# A minibinder on the edge of a Roadblock domain

The surface covered by this binder was an exposed β-strand edge, with a helix alongside and loops at either end. It belonged to a Roadblock/LAMTOR2 domain-containing protein from Pseudomonadota.

Target sequence: MTADIRLSGLARALAQREAEQFIHDVDGVTAVVVATIDGFDVVSVMRNEVEAARIAAMASSISAISAVVSQEAGLGRSKSVTIDTDSGFAMVYSVARDDAELIINIIANGNAMLGQVAYRAAEFARNLRDA

Starting binder: SEAEIRDLQARGLKIIKEKTKDVKDMIITVNNDVAERVVTITVKFDEDEPKVMKAIKEEVEKEIKDAELDIEILSPKTIRIIMTLPNN

Backbone model:
């Protein structure tokens, strides 16, 4: 059974506020997408031109592949994936809540600092988990 | 319903792009929860653009009939477009 997302109003408002603040505060971040592991976006925030639909679809595929890799290697649940490219990077963070399993997908261009984005993504993941 | 929210976003963006190319910043927020499906587009301009923002508002009101609209000109340089899909 594909799980229906049932995120509380407070958790959803936090996700929206945190995603908006993330894109505002961290130079080079162009999209922040909170989605289910099945690829259904819950909240997404995008700067200017990015096609959010493509980001949401990628989040599910990345999560599925990382779960297989982690299982086959005996590493347990995948916490995060970073995809480093010539023009920027993407980060996928897993959030395990009692009511839903979510992922945070962050797209950043070459102006972004990977360590800064990773630090803020981990903070966001903790806040969304605990909300 | 996911196709609906993505289509709504695309139609809103198309209208904005048709009316202007001089956007300083544009933030698009999509909330796609089963209880609430909302697209918010906030557009900021480099210069005062009252005619462009009025044109955007009028065209959105004309073209977007499948959503509840809350369109506000927040300043002489900023328009916010909130489009809410009905629950029915």
């Amino acid at each position: 059974m594909t799980a229906d997302i049932r995120l509380s109003g407070l958790a959803r408002a936090l996700a929206q506020r945190e995603a908006e603040q993330f894109i505002h505060d961290v130079d080079g971040v162009t999209a922040v997408v909170v989605a289910t592991i099945d690829g259904f976006d819950v909240v997404s925030v995008m700067r200017n031109e990015v096609e959010a639909a493509r980001i949401a679809a990628m989040a599910s595929s990345i999560s599925a592949i990382s779960a297989v890799v982690s299982q086959e290697a005996g590493l347990g649940r995948s916490k995060s994936v970073t995809i480093d490219t010539d023009s920027g990077f993407a980060m996928v963070y897993s959030v395990a809540r009692d009511d839903a399993e979510l992922i945070i997908n962050i797209i950043a261009n070459g102006n972004a600092m990977l360590g800064q984005v990773a630090y803020r993504a981990a903070e966001f993941a903790r806040n969304l988990r605990d909300a | 319903s996911e196709a609906e929210i993505r289509d709504l976003q695309a139609r809103g963006l198309k209208i904005i792009k048709e009316k202007t190319k001089d956007v300083k910043d544009m933030i698009i927020t999509v909330n796609n929860d089963v209880a609430e499906r909302v697209v918010t587009i906030t557009v900021k301009f480099d210069e005062d653009e009252p005619k462009v923002m009025k044109a955007i508002k009028e065209e959105v009101e004309k073209e977007i009939k499948d959503a509840e609209l809350d369109i506000e000109i927040l300043s002489p340089k900023t328009i916010r477009i909130i489009m809410t899909l009905p629950n029915n």

Every complex here was modelled, and every binding outcome was a prediction drawn from those models. In each round, a script made replacements in the template, the best design so far. Residues belong to the binder unless marked as the target's.

## Round 1

We began with Gln9Trp/Thr29Asn/Val30Trp/Asn31Asp. Gln9, on the binder's first helix, grazed target Met46. On its first strand, Thr29 and Asn31 hydrogen-bonded to target Glu20 and Gln16 respectively, while Val30 paired backbones with target Ser44.

The set was predicted to weaken binding sharply. No reliable pose emerged, so crowding by the tryptophans was only a guess.

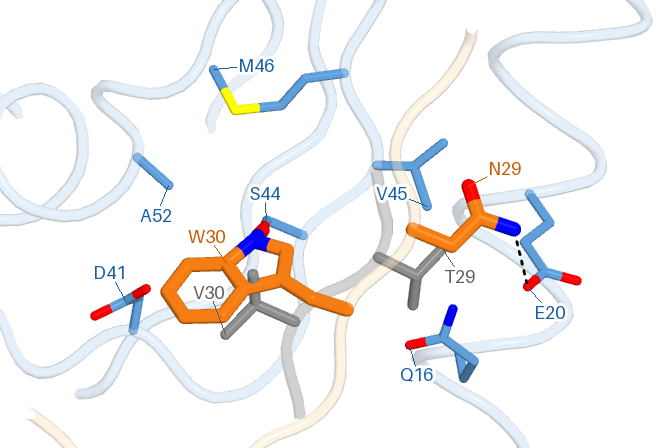
Val30Trp/Thr29Asn near target Glu20 and Ser44, with old side chains gray, new ones orange and target residues blue. Dashes in these pictures mark polar contacts in a single prediction; some don't hold up in repeat predictions, and the text doesn't count them.

## Round 2

Gln9Ile/Val30Ile revisited the positions beside target Met46 and Ser44.

The modelled interface deteriorated badly, leaving the binder's placement uncertain and no contacts to explain why.

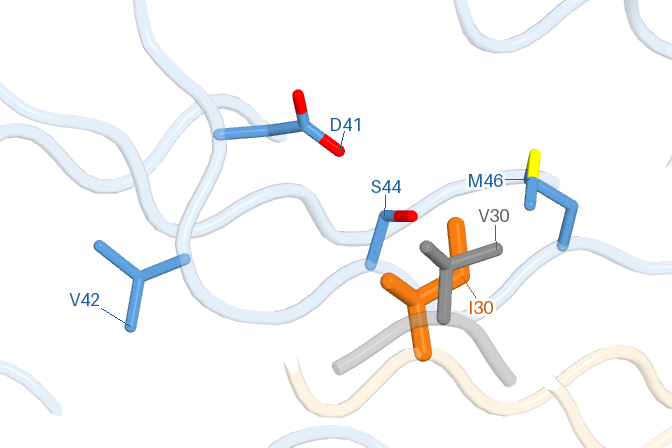
Val30Ile, overlaid on the template's pose, near target Ser44 and Met46.

## Round 3

Next came Ile28Gln/Val30Leu. Ile28 both paired backbones with target Met46 and rested against it; Val30 continued the pairing at target Ser44.

Predicted binding diminished greatly, with no dependable pose. Polar glutamine may have suited the greasy methionine poorly, though it was not tested alone.

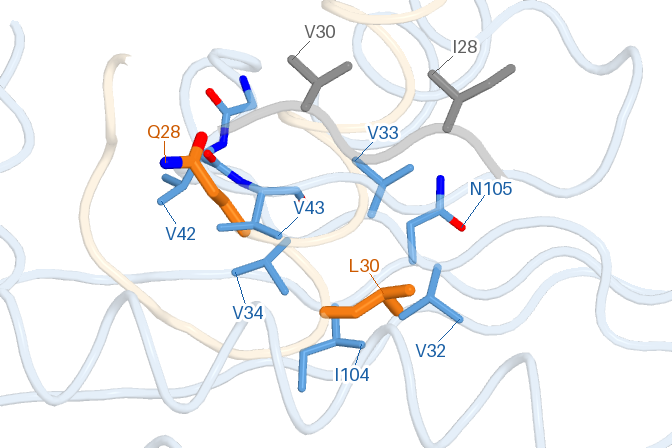
Ile28Gln/Val30Leu, overlaid on the template's pose, with target Asp41, Val42 and Val43.

## Round 4

Ile27Phe/Ile28Val altered neighbouring strand residues that lay against target Arg47 and Met46.

The pair was predicted to weaken binding severely, and the starting design remained the template. Without a trustworthy pose, the cause stayed open.

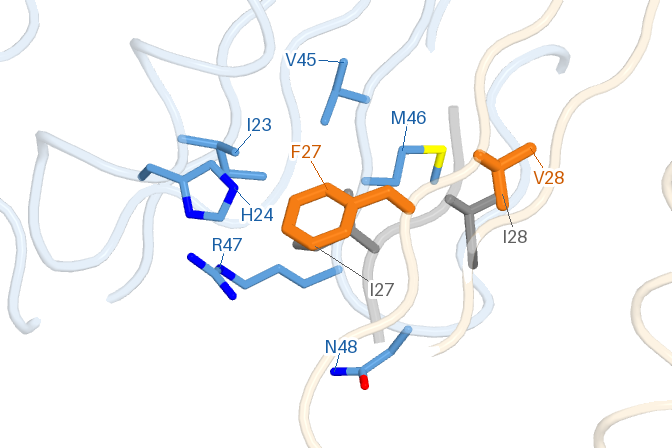
Ile27Phe/Ile28Val near target Ile23, Met46 and Arg47.

## Round 5

Glu2Asp/Gln9Phe/Asp25Asn/Asp33Ile reached both ends of the interface. Glu2 sat near the like charge of target Asp41, Gln9 brushed target Met46, and Asp25 and Asp33 formed salt bridges with target Arg47 and Arg12.

Predicted binding held level, and the template stayed. The pose shifted and both bridges vanished, but Asp2 and Arg6 met target Phe40, and Ile33 still touched target Arg12. New packing perhaps offset the lost charge pairs.

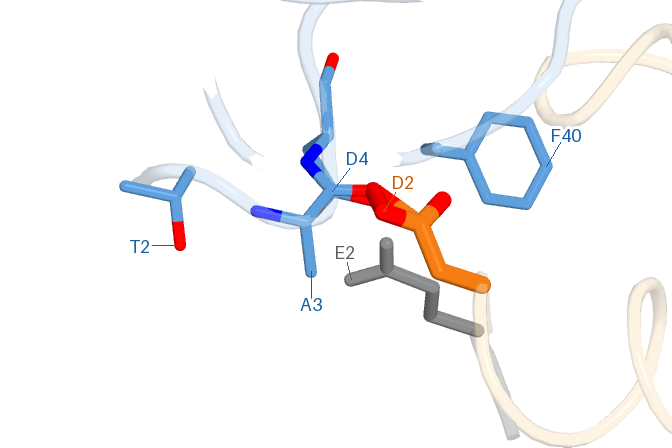
Glu2Asp near target Asp4 and Phe40, with the old binder overlaid on the new pose.

## Round 6

In Ile27Phe/Asn32His, the outgoing isoleucine leaned on target Arg47, and the asparagine paired backbones with target Val42.

The modelled interface was about as good as before, so neither was kept. Phe27 additionally reached target Ile23, and His32 added hydrogen bonds to target Arg12 and Asp41. The contacts did not explain why this brought no gain.

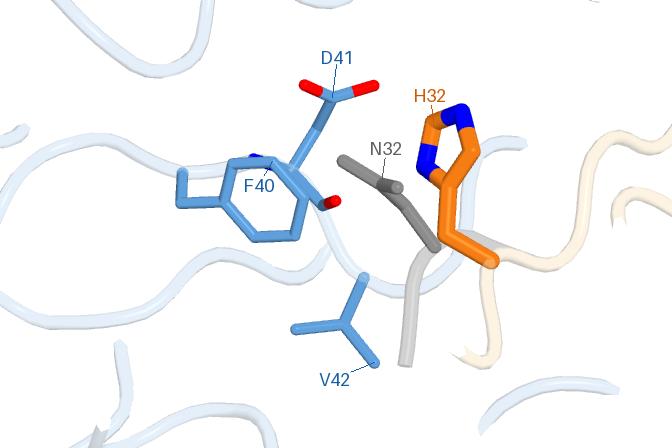
Asn32His beside target Phe40, Asp41 and Val42.

## Round 7

Arg6Asp/Val30Leu combined a helix position, which touched target Ala53, with the strand position opposite target Ser44.

This was predicted to boost binding greatly, and it became the template. Leu30 kept the backbone pairing and nestled against target Ser44 and Met46. Ile5 and Asp6 settled onto target Phe40, Gln9 hydrogen-bonded to target Asp41, and the Lys24 backbone bonded to target Asn48.

Closer packing plausibly outweighed both the loss of Asp25's salt bridge and the like charges of Asp6 and target Asp41. Neither replacement was tested alone.

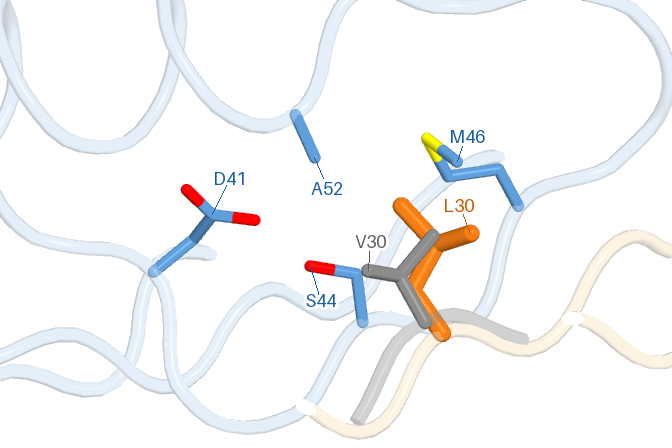
Val30Leu beside target Ser44 and Met46.

## Round 8

Leu30Val/Lys44Glu shortened the leucine lying on target Ser44 and Met46, and reversed a second-strand charge that had no lasting target contact.

The modelled interface deteriorated steeply. Val30 retained only its backbone pairing, and Glu2, Ile5 and Asp6 all left target Phe40. Release of the helix probably mattered, but the contacts did not reveal which replacement caused it.

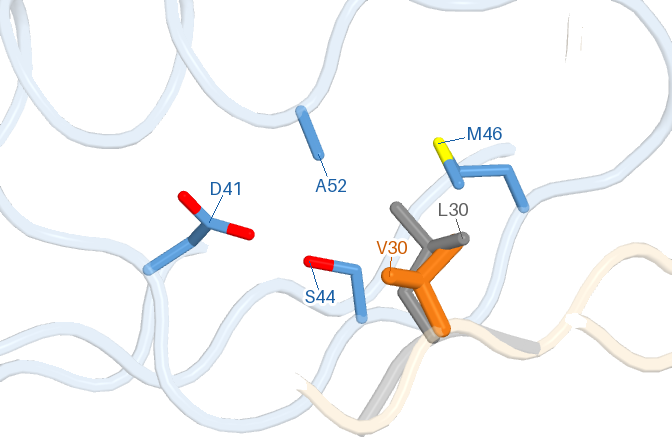
Leu30Val near target Ser44, Met46 and Ala52.

## Round 9

Then came Glu2Tyr/Gln9Met/Asp25Asn/Asp33Glu. In the template, Glu2 touched target Phe40, Gln9 bonded to target Asp41, Asp25 skimmed target Asn48, and Asp33 bridged to target Arg12.

Binding was predicted to diminish greatly. Tyr2 stayed on target Phe40, but Ile5 and Asp6 came away. Met9 found no steady partner, and Glu33 touched target Arg12 without a salt bridge. Again, a loosened helix was a plausible contributor.

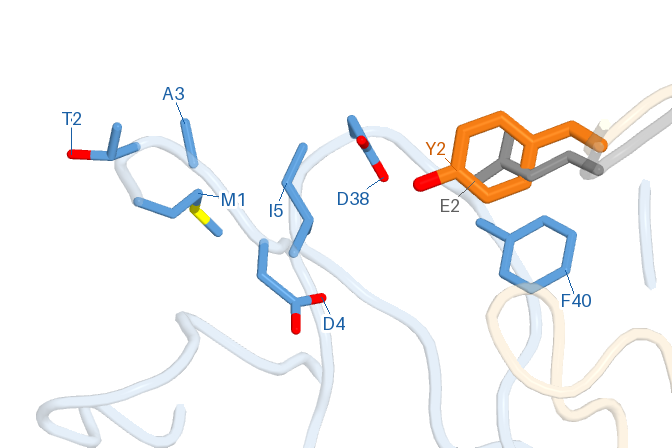
Glu2Tyr near target Asp4 and Phe40.

## Round 10

Met26Leu/Leu30Val changed two strand residues, one paired with and resting on target Asn48, the other lying against target Ser44 and Met46.

Predicted binding hardly moved, and the template stood. Leu26 preserved methionine's contacts, while Val30 gave up the side-chain packing. Leucine at position 30 therefore looked dispensable, casting suspicion on Lys44Glu in round 8.

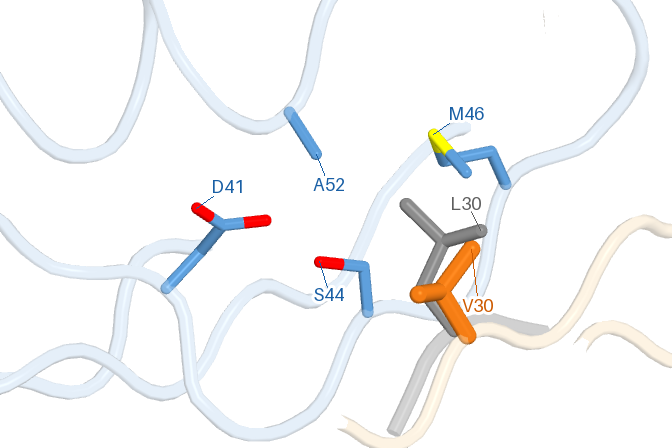
Leu30Val with target Asp41, Ser44 and Met46.

## Round 11

Asn32Ile/Val34Pro altered the strand's end and the following loop. Both old residues touched target Phe40, and Asn32 also hydrogen-bonded to target Asp41.

The prediction was essentially unchanged, and the pair was set aside. Ile32 kept the backbone pairing with target Val42 but lost the bonds to target Asp41, and neither new residue packed against target Phe40. Why these losses cost so little was unclear.

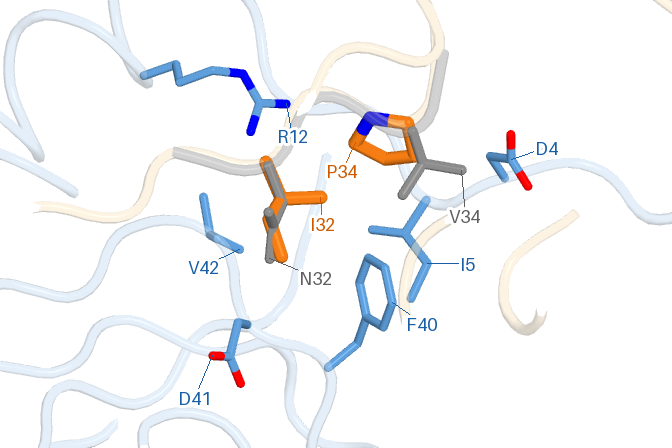
Asn32Ile/Val34Pro near target Arg12, Phe40 and Asp41.

## Round 12

Glu2Trp/Lys17Arg/Asn31Gln/Asp33Glu followed. On the helix, Glu2 met target Phe40 and Lys17 grazed target Glu49. Asn31 bonded to target Gln16, and both it and Asp33 lay against target Arg12.

The combination was predicted to weaken binding drastically. The binder could not be placed reliably, so no single replacement could be blamed.

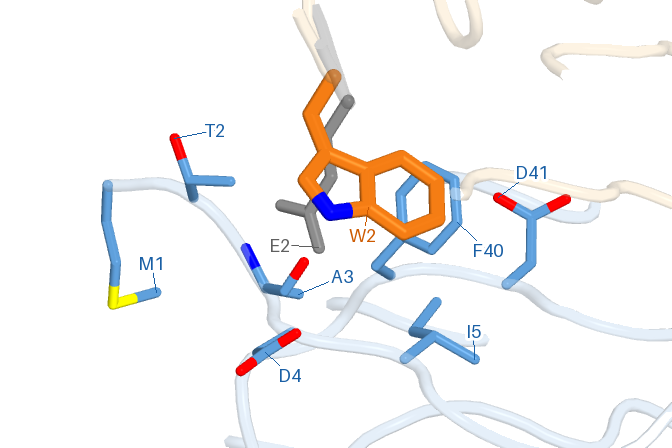
Glu2Trp, overlaid on the template's pose, near target Phe40 and Asp41.

## Round 13

Ile27Val/Leu30Val/Asn31Val/Pro50Val introduced four valines. Ile27 had touched target Arg47, Leu30 target Ser44 and Met46, and Asn31 target Arg12 and Gln16. Pro50, in the second helix, had no steady target partner.

The modelled interface improved, and all four entered the template. Val27 still met target Arg47, Val30 kept only backbone pairing, and Val50 stayed off the interface. Val31 traded a hydrogen bond for packing against target Gln16 and Val43, while still touching target Arg12.

Valine's branched side chain favors strands and may have fitted neatly between the target's helix and sheet, although the credit belonged to the set.

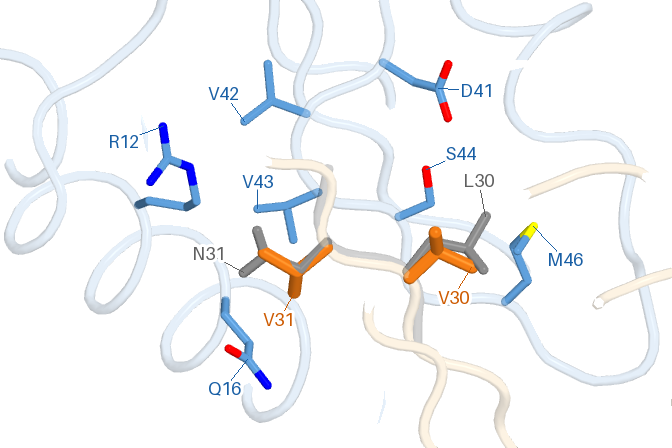
Leu30Val/Asn31Val near target Arg12, Gln16, Val43 and Ser44.

## Round 14

In Asp6Thr/Leu13Phe/Val27Glu/Asp33Glu, the outgoing Asp6 rested on target Phe40, Val27 on target Arg47, and Asp33 bridged to target Arg12. Leu13, on the first helix, made no persistent contact.

Predicted binding fell a long way. Glu27 moved onto target Val45, Glu33 lost the salt bridge, and the helix let go of target Phe40 and Asp41. Asp25 regained its bridge to target Arg47, apparently too little compensation.

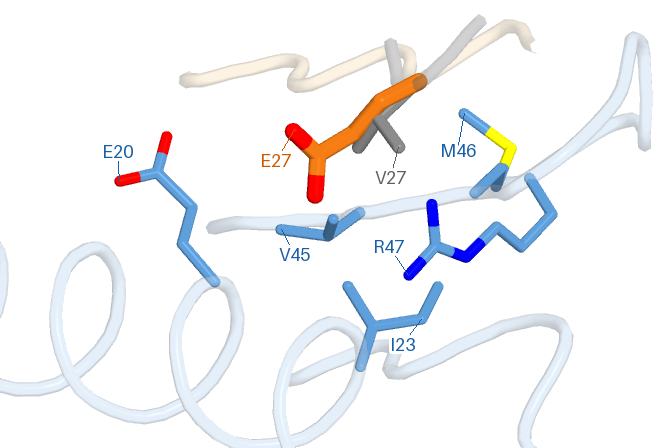
Val27Glu near target Glu20, Val45 and Arg47.

## Round 15

Glu2Gln/Ile28Val/Val31Trp/Asn32Thr changed residues touching, respectively, target Phe40, Met46, Val43 and Asp41, among others.

The modelled interface deteriorated markedly. Gln2 and Val28 kept their partners, but Trp31 missed target Val43, and Thr32 lost the bond to target Asp41's side chain. Ile5 and Val34 left target Phe40, and Asp33's salt bridge broke. Tryptophan's bulk may have disturbed this end of the strand.

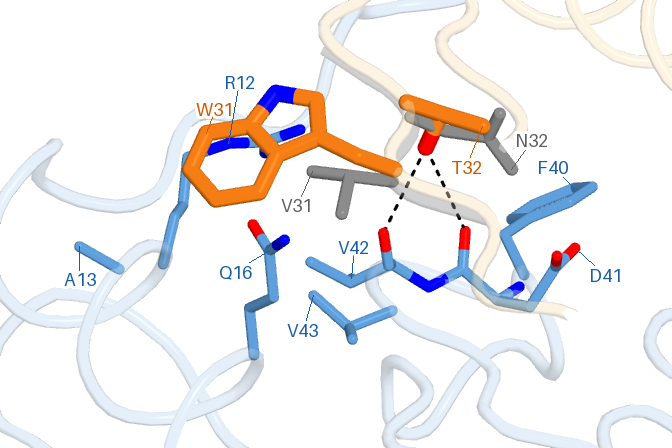
Val31Trp/Asn32Thr near target Arg12, Gln16 and Asp41.

## Round 16

Thr29Ser/Val31Leu removed two β-branched residues. Thr29 lay against target Gln16, Glu20 and Val45, hydrogen-bonding to the glutamate; Val31 touched target Arg12, Gln16 and Val43.

The pair was predicted to diminish binding and was not kept. Ser29 bonded to target Gln16 and Glu20 but lost target Val45, while Leu31 lost target Val43. Branching close to the backbone probably helped the old residues reach those valines.

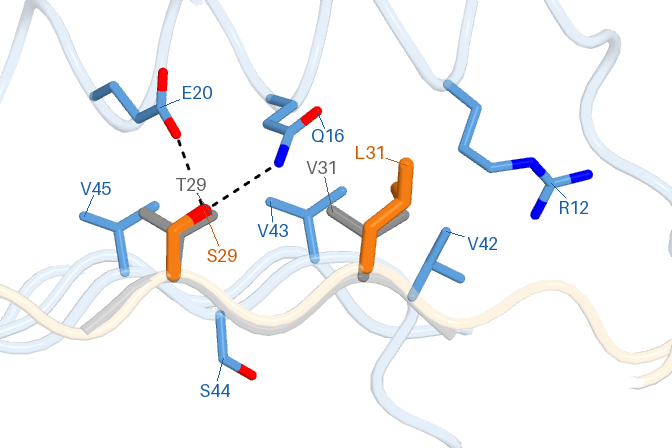
Thr29Ser/Val31Leu near target Gln16, Glu20, Val43 and Val45.

## What the predictions favored

The best design came from round 13. It carried Arg6Asp/Ile27Val/Asn31Val/Pro50Val, with position 30 back at valine, and its confidently modelled interface was far better than the starting one.

Final binder: SEAEIDDLQARGLKIIKEKTKDVKDMVITVVNDVAERVVTITVKFDEDEVKVMKAIKEEVEKEIKDAELDIEILSPKTIRIIMTLPNN

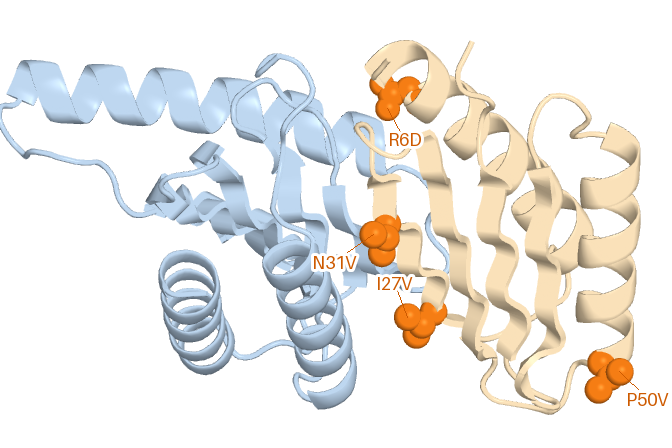
The final complex, with the target pale blue, the binder pale orange and side chains differing from the start as orange spheres.

The predictions favored a binder that extended the target's sheet, with positions 26, 28, 30 and 32 pairing backbones with target Asn48, Met46, Ser44 and Val42. Methionine or leucine served at 26, isoleucine at 28, and valine or leucine at 30, while 32 tolerated several side chains. Between them, the best design had compact, β-branched residues: Val27 on target Arg47, Thr29 bonding to target Glu20, and Val31 reaching target Val43.

They also favored a helix seated on target Phe40 through Glu2, Ile5 and Asp6, with polar Gln9 bonding to target Asp41. At the strand's end, Asp33 paired with target Arg12. The changes to avoid, each seen only in combination, were tryptophan at 30 or 31, glutamine or valine at 28, glutamate at 33, and sets that lifted the helix off target Phe40.